The target is SpoOB alpha-helical domain-containing protein.

Target sequence: MNGQKTVDLLREIRHDFGNHLQVIMGYLDLGNPQQARKYIIKLIEEMAAERLIFESTDADTALYLYQQLLLSRELGVILRYDEIKIKSPDLLQLKNEPWHSLQQVLAAWKAENSDAEPMVYLEIYEKDDGIDLLYSCEGMEPGSLIVEVRK

Starting minibinder sequence: MPRVVSVEAEKIEYDGEPAILFFIVIEDENGEELFFRVQVHGDVISFFIPNLEFYDILRDAVREVLEEVDWEETSEEELAELLFEQIKERLQ

The two are predicted to dock like this:
């Protein structure tokens, strides 16, 4: 990743952090500290879920998977990586995965009255001929989605 | 003994590109019908499965069909028949 792309990512992270602080201040200004606390707890849980990316992958893979995690929020999916066992992001980047297959997860999750974002767990494994993405989400029909990304 | 009950195939457009959907029913050892979906979209194959027991069989069957024919030039009925036979063979 070149220096300009790194700075652009850092700007996005700083912007998002500022927005989170504004939400928290908003709840406090409205006299609703219970909602402020819930929001803070949510943010702490999201940060904890991101730890595997930075602890178990190289820099290129970490940056790619983090960008994909941010993109998942735009689909209304809370993505958590449970395993990351790949040596390079290149094949995933070429196919824009997991972003594309997350749309299948969302379509398969048909709870009409769910106002909450689905929590989707993802395991990523290297294979001789590609990468396997194993998704699970409690309450999703079908129970599992396995996506084979081939070379 | 598990058996494949039916396979149907449907050609669709996914994200602006051609794709093939397979709808598969397998009866397990207990007589319960399990419903599987498989989508082939370029070099990506997605398996919607109710349990992992049949994943290896479905994966190998789908890959064999895709190696035998060009699915874009093959009818839905023929694709369904080819996949049915590949699954049946692997369940024996």
């Amino acid at each position: 990743m070149n220096g300009q792309k790194t700075v652009d990512l850092l700007r996005e992270i700083r912007h998002d952090f500022g927005n989170h602080l504004q939400v928290i201040m908003g709840y406090l200004d409205l006299g609703n500290p219970q909602q402020a606390r819930k929001y803070i707890i949510k943010l702490i849980e999201e940060m904890a879920a991101e730890r595997l990316i930075f602890e178990s992958t190289d820099a290129d893979t970490a940056l790619y998977l983090y960008q994909q995690l941010l993109l998942s929020r735009e689909l209304g999916v809370i993505l958590r990586y449970d395993e990351i066992k790949i040596k390079s992001p290149d094949l995933l980047q070429l196919k824009n995965e997991p972003w594309h297959s997350l749309q299948q997860v969302l379509a398969a999750w048909k709870a009409e009255n769910s106002d909450a974002e689905p929590m989707v767990y993802l395991e990523i494994y290297e294979k001789d001929d590609g990468i396997d993405l194993l998704y699970s989400c409690e309450g999703m029909e079908p129970g599992s989605l396995i996506v084979e990304v081939r070379k | 003994m598990p058996r494949v009950v039916s396979v149907e195939a449907e050609k669709i457009e996914y994200d602006g590109e051609p794709a093939i959907l397979f709808f598969i029913v397998i009866e397990d050892e207990n007589g319960e019908e399990l419903f599987f979906r498989v989508q082939v979209h370029g070099d990506v194959i997605s398996f919607f499965i109710p349990n992992l027991e049949f994943y290896d069989i479905l994966r190998d069957a789908v890959r064999e069909v895709l190696e035998e024919v060009d699915w874009e030039e093959t009818s839905e009925e023929e694709l369904a028949e080819l996949l049915f036979e590949q699954i049946k063979e692997r369940l024996q």

All structures and binding effects here are computed rather than measured, and they may be mistaken.

## Step 1: Positions 46 and 52

The starting binder, our first working design, receives S to G at position 46, in strand 4, and L to V at position 52, in the following loop. The predicted consequence for complex formation is a loss. Glycine gives up serine's hydrogen bond to target Q104, and the shorter valine no longer rests against target I146. Either could be responsible, and neither is kept.

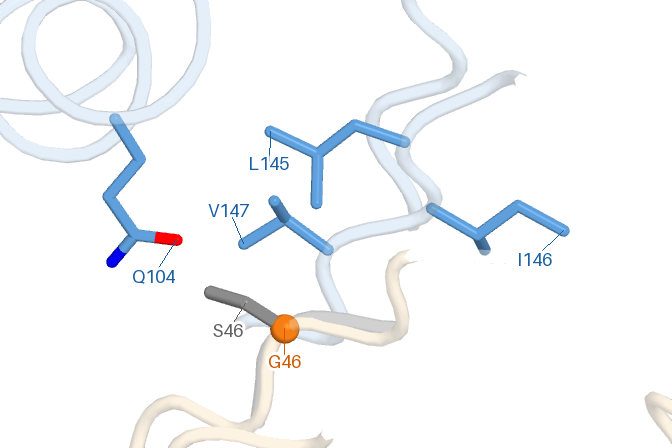
S to G at position 46, with the old side chain in gray, the new in orange, and target Q104, L145, I146 and V147 in blue. Only one of the repeated predictions is pictured each time, with dashes for its possible hydrogen bonds; some don't hold up in repeat predictions, and the text doesn't count them.

## Step 2: Position 47

Should F be changed to L at position 47, recognition of the target is predicted to deteriorate sharply. Binder F47, in strand 4, pairs its backbone with target I146 and lies against target E148. The variant cannot be placed reliably on the target, suggesting that hydrophobicity alone does not replace the phenyl ring's shape. F47 stays.

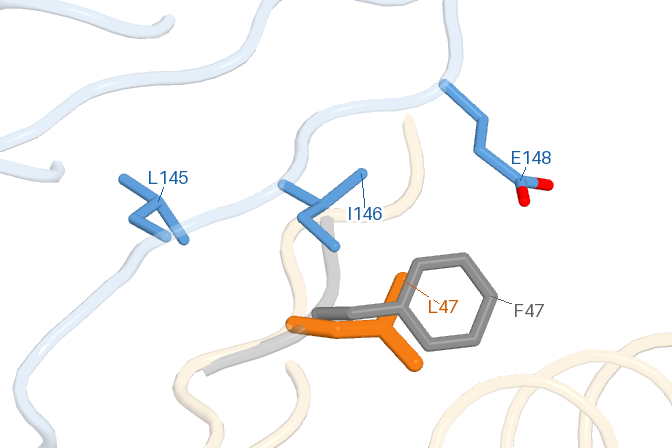
F to L at position 47, beside target L145, I146 and E148.

## Step 3: Positions 46 and 49

The variant with S to H at position 46 and I to K at position 49 is predicted to perform far worse than the working design. Binder S46 bonds to target Q104, and I49, also in strand 4, covers target S144 and I146. No dependable complex emerges after the edits. A charge beside nonpolar I146 may be costly, but histidine could also contribute. Both are dropped.

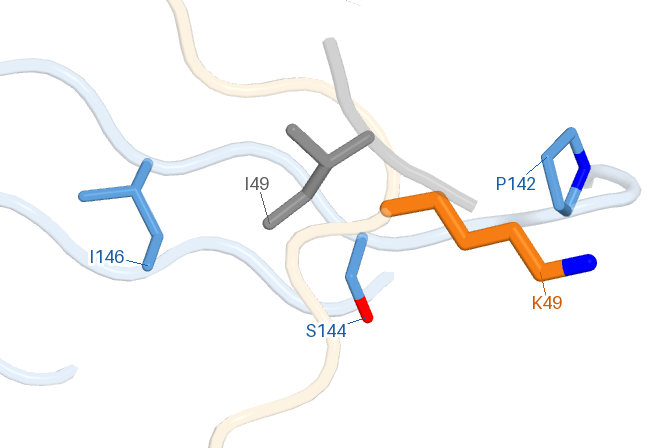
I to K at position 49, near target P142, S144 and I146.

## Step 4: Position 14

The edit is Y to L at position 14, in strand 1, and its computed effect on complex formation is a loss. Tyrosine hydrogen-bonds to the backbone of target H100 and leans on target Q104. With leucine, the binder's placement becomes uncertain, perhaps because it lacks the ring's reach and the hydroxyl. Y14 is retained.

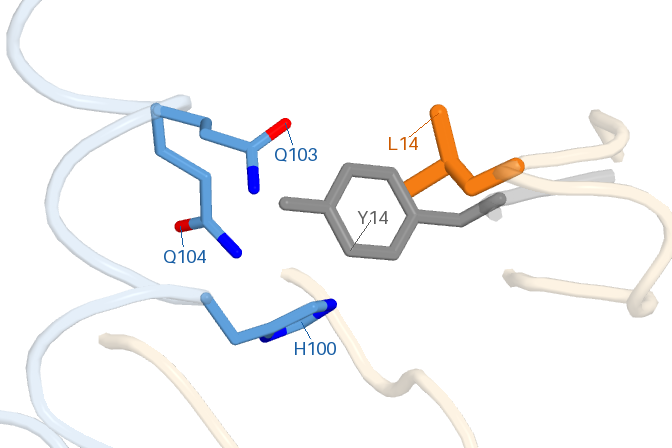
Y to L at position 14, with target H100, Q103 and Q104.

## Step 5: Positions 49 and 51

With I to L at position 49 and N to Y at loop position 51, recognition is expected to improve. Leucine preserves the backbone bond to target S144 and the packing against target I146, though not against S144. Binder P50 now meets target P142. Neither residue at position 51 holds a steady contact, and the credit cannot be divided here. Both edits enter the working design.

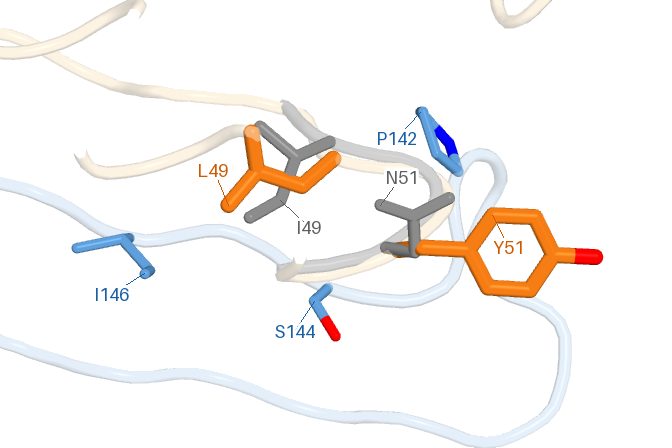
I to L at position 49 and N to Y at position 51, with target P142, S144 and I146.

## Step 6: Position 46

The variant with S to R at position 46 is predicted to outperform the working design. Serine's hydrogen bond to target Q104 gives way to a salt bridge with target E97, a hydrogen bond to S101 and packing against V147. Arginine seems suited because its long stem crosses nonpolar surface and delivers a charge to polar partners.

Elsewhere, binder V44 and L52 gain contact with target K95 and I146, respectively, while binder R63 loses a salt bridge to target D129. R46 is carried forward.

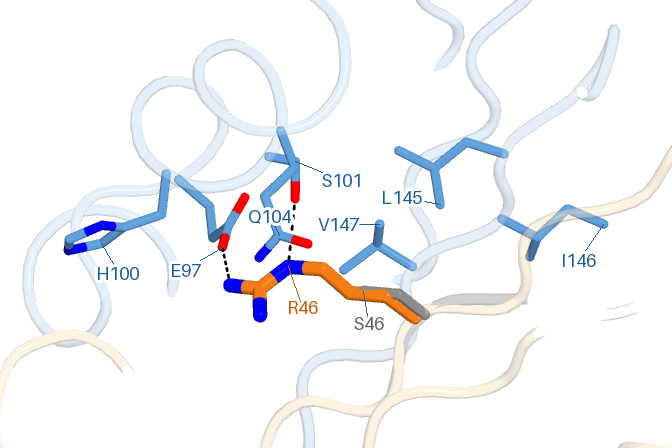
S to R at position 46, among target residues including E97, S101, Q104 and V147.

## Step 7: Positions 39 and 49

For Q to N at position 39, in strand 3, together with L to Q at position 49, the predicted consequence is a large loss in complex formation. Binder Q39 bonds to target Q104 and L49 covers target I146, but the variant has no trustworthy bound arrangement. Asparagine may be too short for the first role, or glutamine too polar for the second. Neither is adopted.

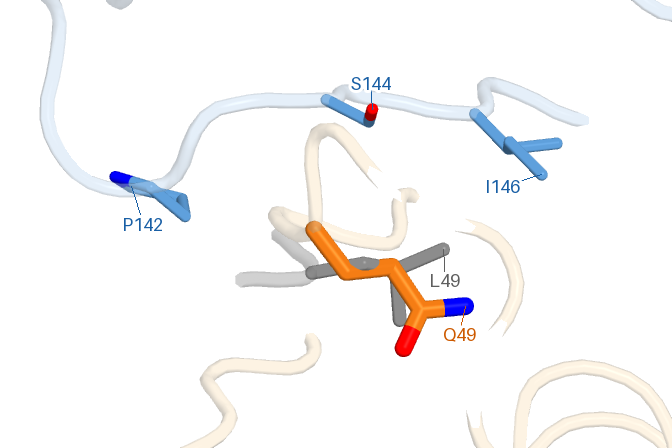
L to Q at position 49, overlaid on the earlier design's pose near target P142, S144 and I146.

## Step 8: Position 48

Should F become W at position 48, in strand 4, modelled recognition improves. Phenylalanine touches target Q104, P142 and L145. Tryptophan keeps these and adds V105, A108 and M140, so the larger ring appears to fill a mostly nonpolar space between the target's helix, loop and strand. Although binder F47 loses its packing against target I146, W48 joins the working design.

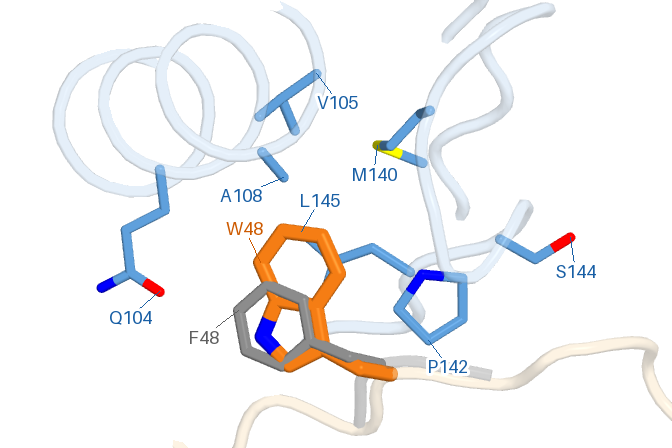
F to W at position 48, with target Q104, V105, A108, M140, P142 and L145.

## Step 9: Positions 15 and 39

The variant with D to K at loop position 15 and Q to V at position 39 is computed to fare far worse than the working design. Binder D15 only grazes target H100, whereas Q39 makes a hydrogen bond to target Q104 that valine's side chain cannot. Losing that bond is a plausible cause, but the variant's placement is unresolved and the charge reversal may also matter. Both edits are discarded.

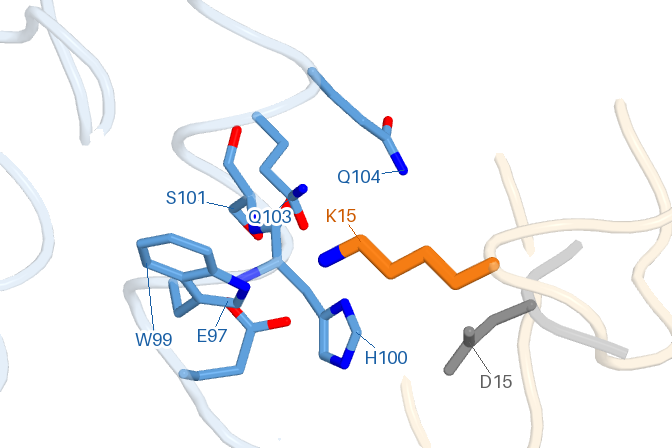
D to K at position 15, superimposed on the earlier design's pose near target E97, H100 and Q104.

## Step 10: Position 49

The edit is L to M at position 49, and its predicted effect on complex formation is essentially nil. Like leucine, methionine covers target I146 and bonds through its backbone to target S144. An added backbone bond to target G143 brings no evident benefit, so L49 remains.

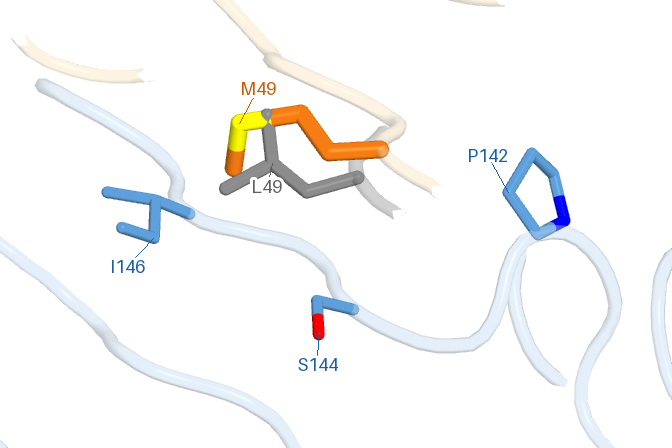
L to M at position 49, beside target P142, S144 and I146.

## Step 11: Position 49 again

If L is changed back to I at position 49, recognition is expected to continue about unaltered. Isoleucine retains leucine's contacts with target S144 and I146 and adds packing against S144. This tolerance hints that Y51 contributes to the gain in step 5, though its contacts do not explain how, and the surrounding design has since changed. The working design keeps L49.

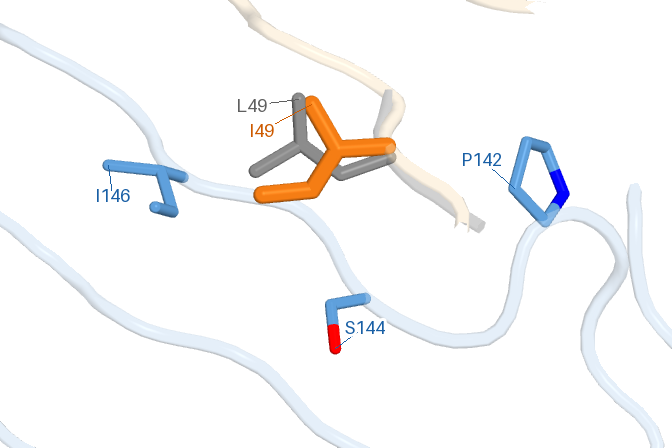
L to I at position 49, with target P142, S144 and I146.

## Step 12: Position 44

The variant with V to L at position 44, in strand 4, is predicted to perform far worse than the working design. Valine nestles against target K95 and V149, whereas leucine yields no reliable complex. The site may need a compact side chain, or the strand may benefit from valine's beta branching. V44 stays.

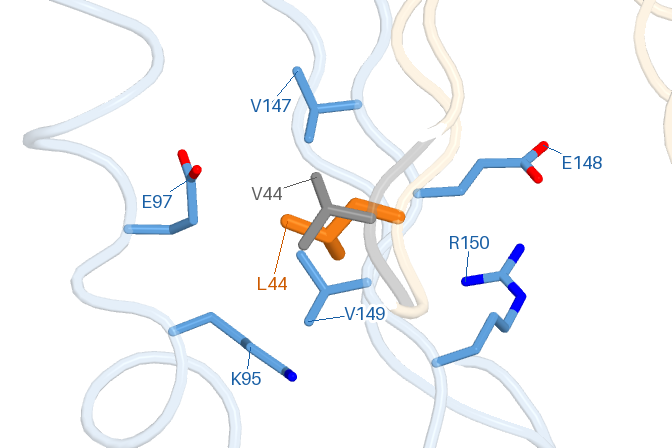
V to L at position 44, laid over the earlier design's pose near target K95, E97 and V149.

## Step 13: Position 47

For F to W at position 47, the computed consequence is a large loss in complex formation. Tryptophan keeps the backbone bond to target I146 and the contact with target E148, and even adds packing against I146. Its binder neighbor W48, however, loses target V105, A108 and M140. Extra bulk here apparently draws W48 out of its pocket, so a local gain in contact can mislead. F47 is retained.

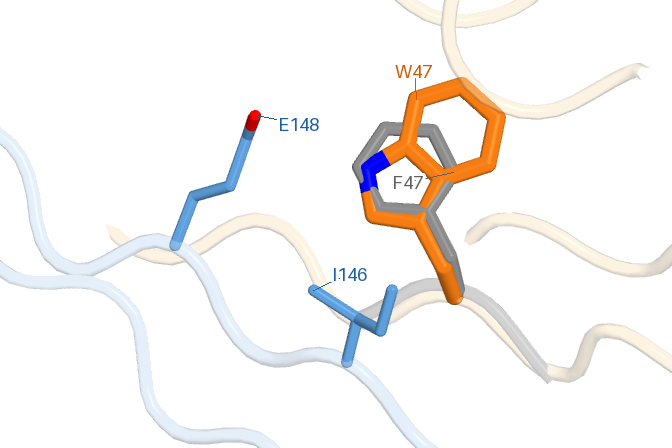
F to W at position 47, beside target I146 and E148.

## Step 14: Positions 48 and 49

Should W to Y at position 48 be combined with L to Y at position 49, predicted recognition deteriorates greatly. Binder Y48 hydrogen-bonds to target Q104 and still touches P142 and L145, but no longer reaches V105, A108 or M140. Binder Y49 keeps leucine's contacts. The emptier pocket is therefore the likelier cause, although the edits are not separated. Neither is kept.

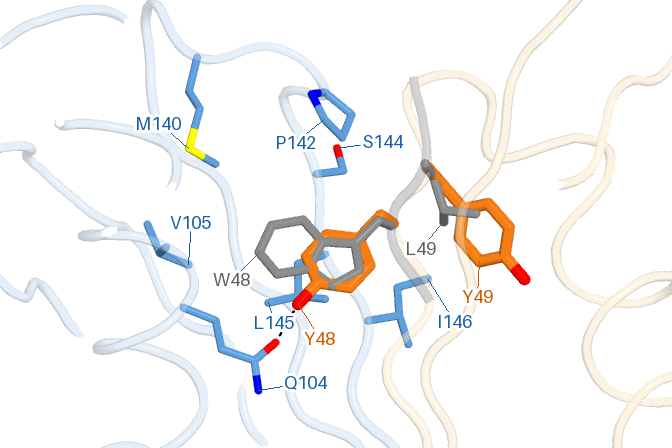
W to Y at position 48 and L to Y at position 49, with target Q104, V105, M140, P142, L145 and I146.

## Step 15: Position 37

The variant with R to W at position 37, in strand 3, is predicted to perform on par with the working design. Arginine only brushes target E141 and P142, while tryptophan settles against P142. This loop contact seems to add little, and R37 remains.

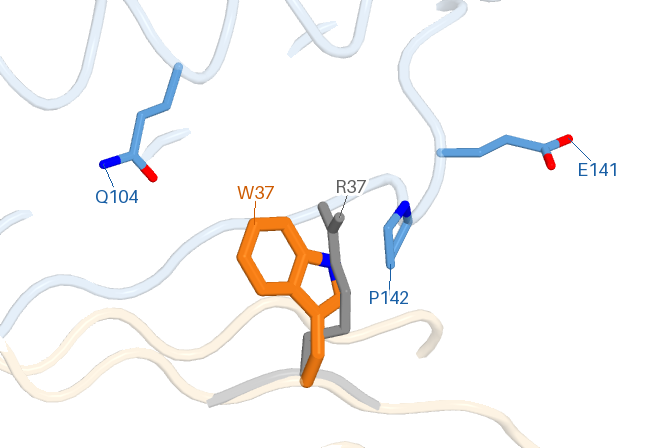
R to W at position 37, near target Q104, E141 and P142.

## The resulting design

The best design overall is that of step 8, predicted to bind far better than the start. It carries S to R at position 46, F to W at position 48, I to L at position 49 and N to Y at position 51.

Final sequence: MPRVVSVEAEKIEYDGEPAILFFIVIEDENGEELFFRVQVHGDVIRFWLPYLEFYDILRDAVREVLEEVDWEETSEEELAELLFEQIKERLQ

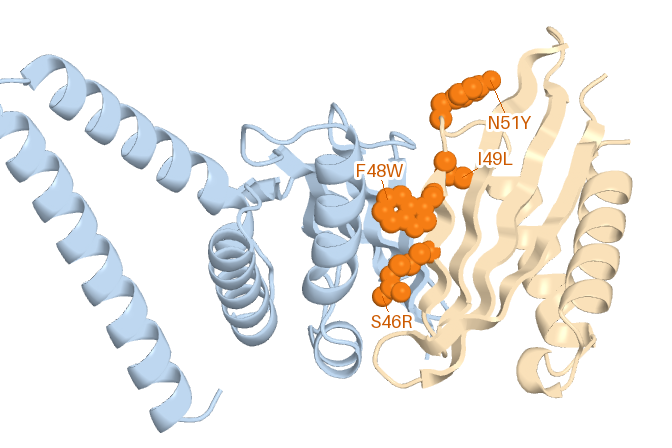
The final complex, with the target in pale blue, the binder in pale orange and the side chains that differ from the start as orange spheres.

## What the target wants

The predictions favor a binder strand that pairs with the target's own, joining the backbones of binder D43, I45, F47 and L49 to target R150, E148, I146 and S144. Along it, they prefer compact valine at 44, arginine at 46 to reach target E97 and S101, phenylalanine at 47, and tryptophan at 48 to fill the pocket by target V105, A108 and M140. At 49, nonpolar L, I and M serve about equally.

Around this strand, the favored model has binder Y14 and Q39 hydrogen-bonding to target Q104, and binder L52 and Y55 covering target I146. Binder D43 and R63 form salt bridges with target K95 and E148, respectively.

The predictions argue against leucine at 14 or 44, and against either leucine or tryptophan at 47. Less firmly, since the evidence comes from paired edits, they discourage shortening Q39, placing glycine or histidine at 46 or tyrosine at 48, and putting lysine or glutamine at 49.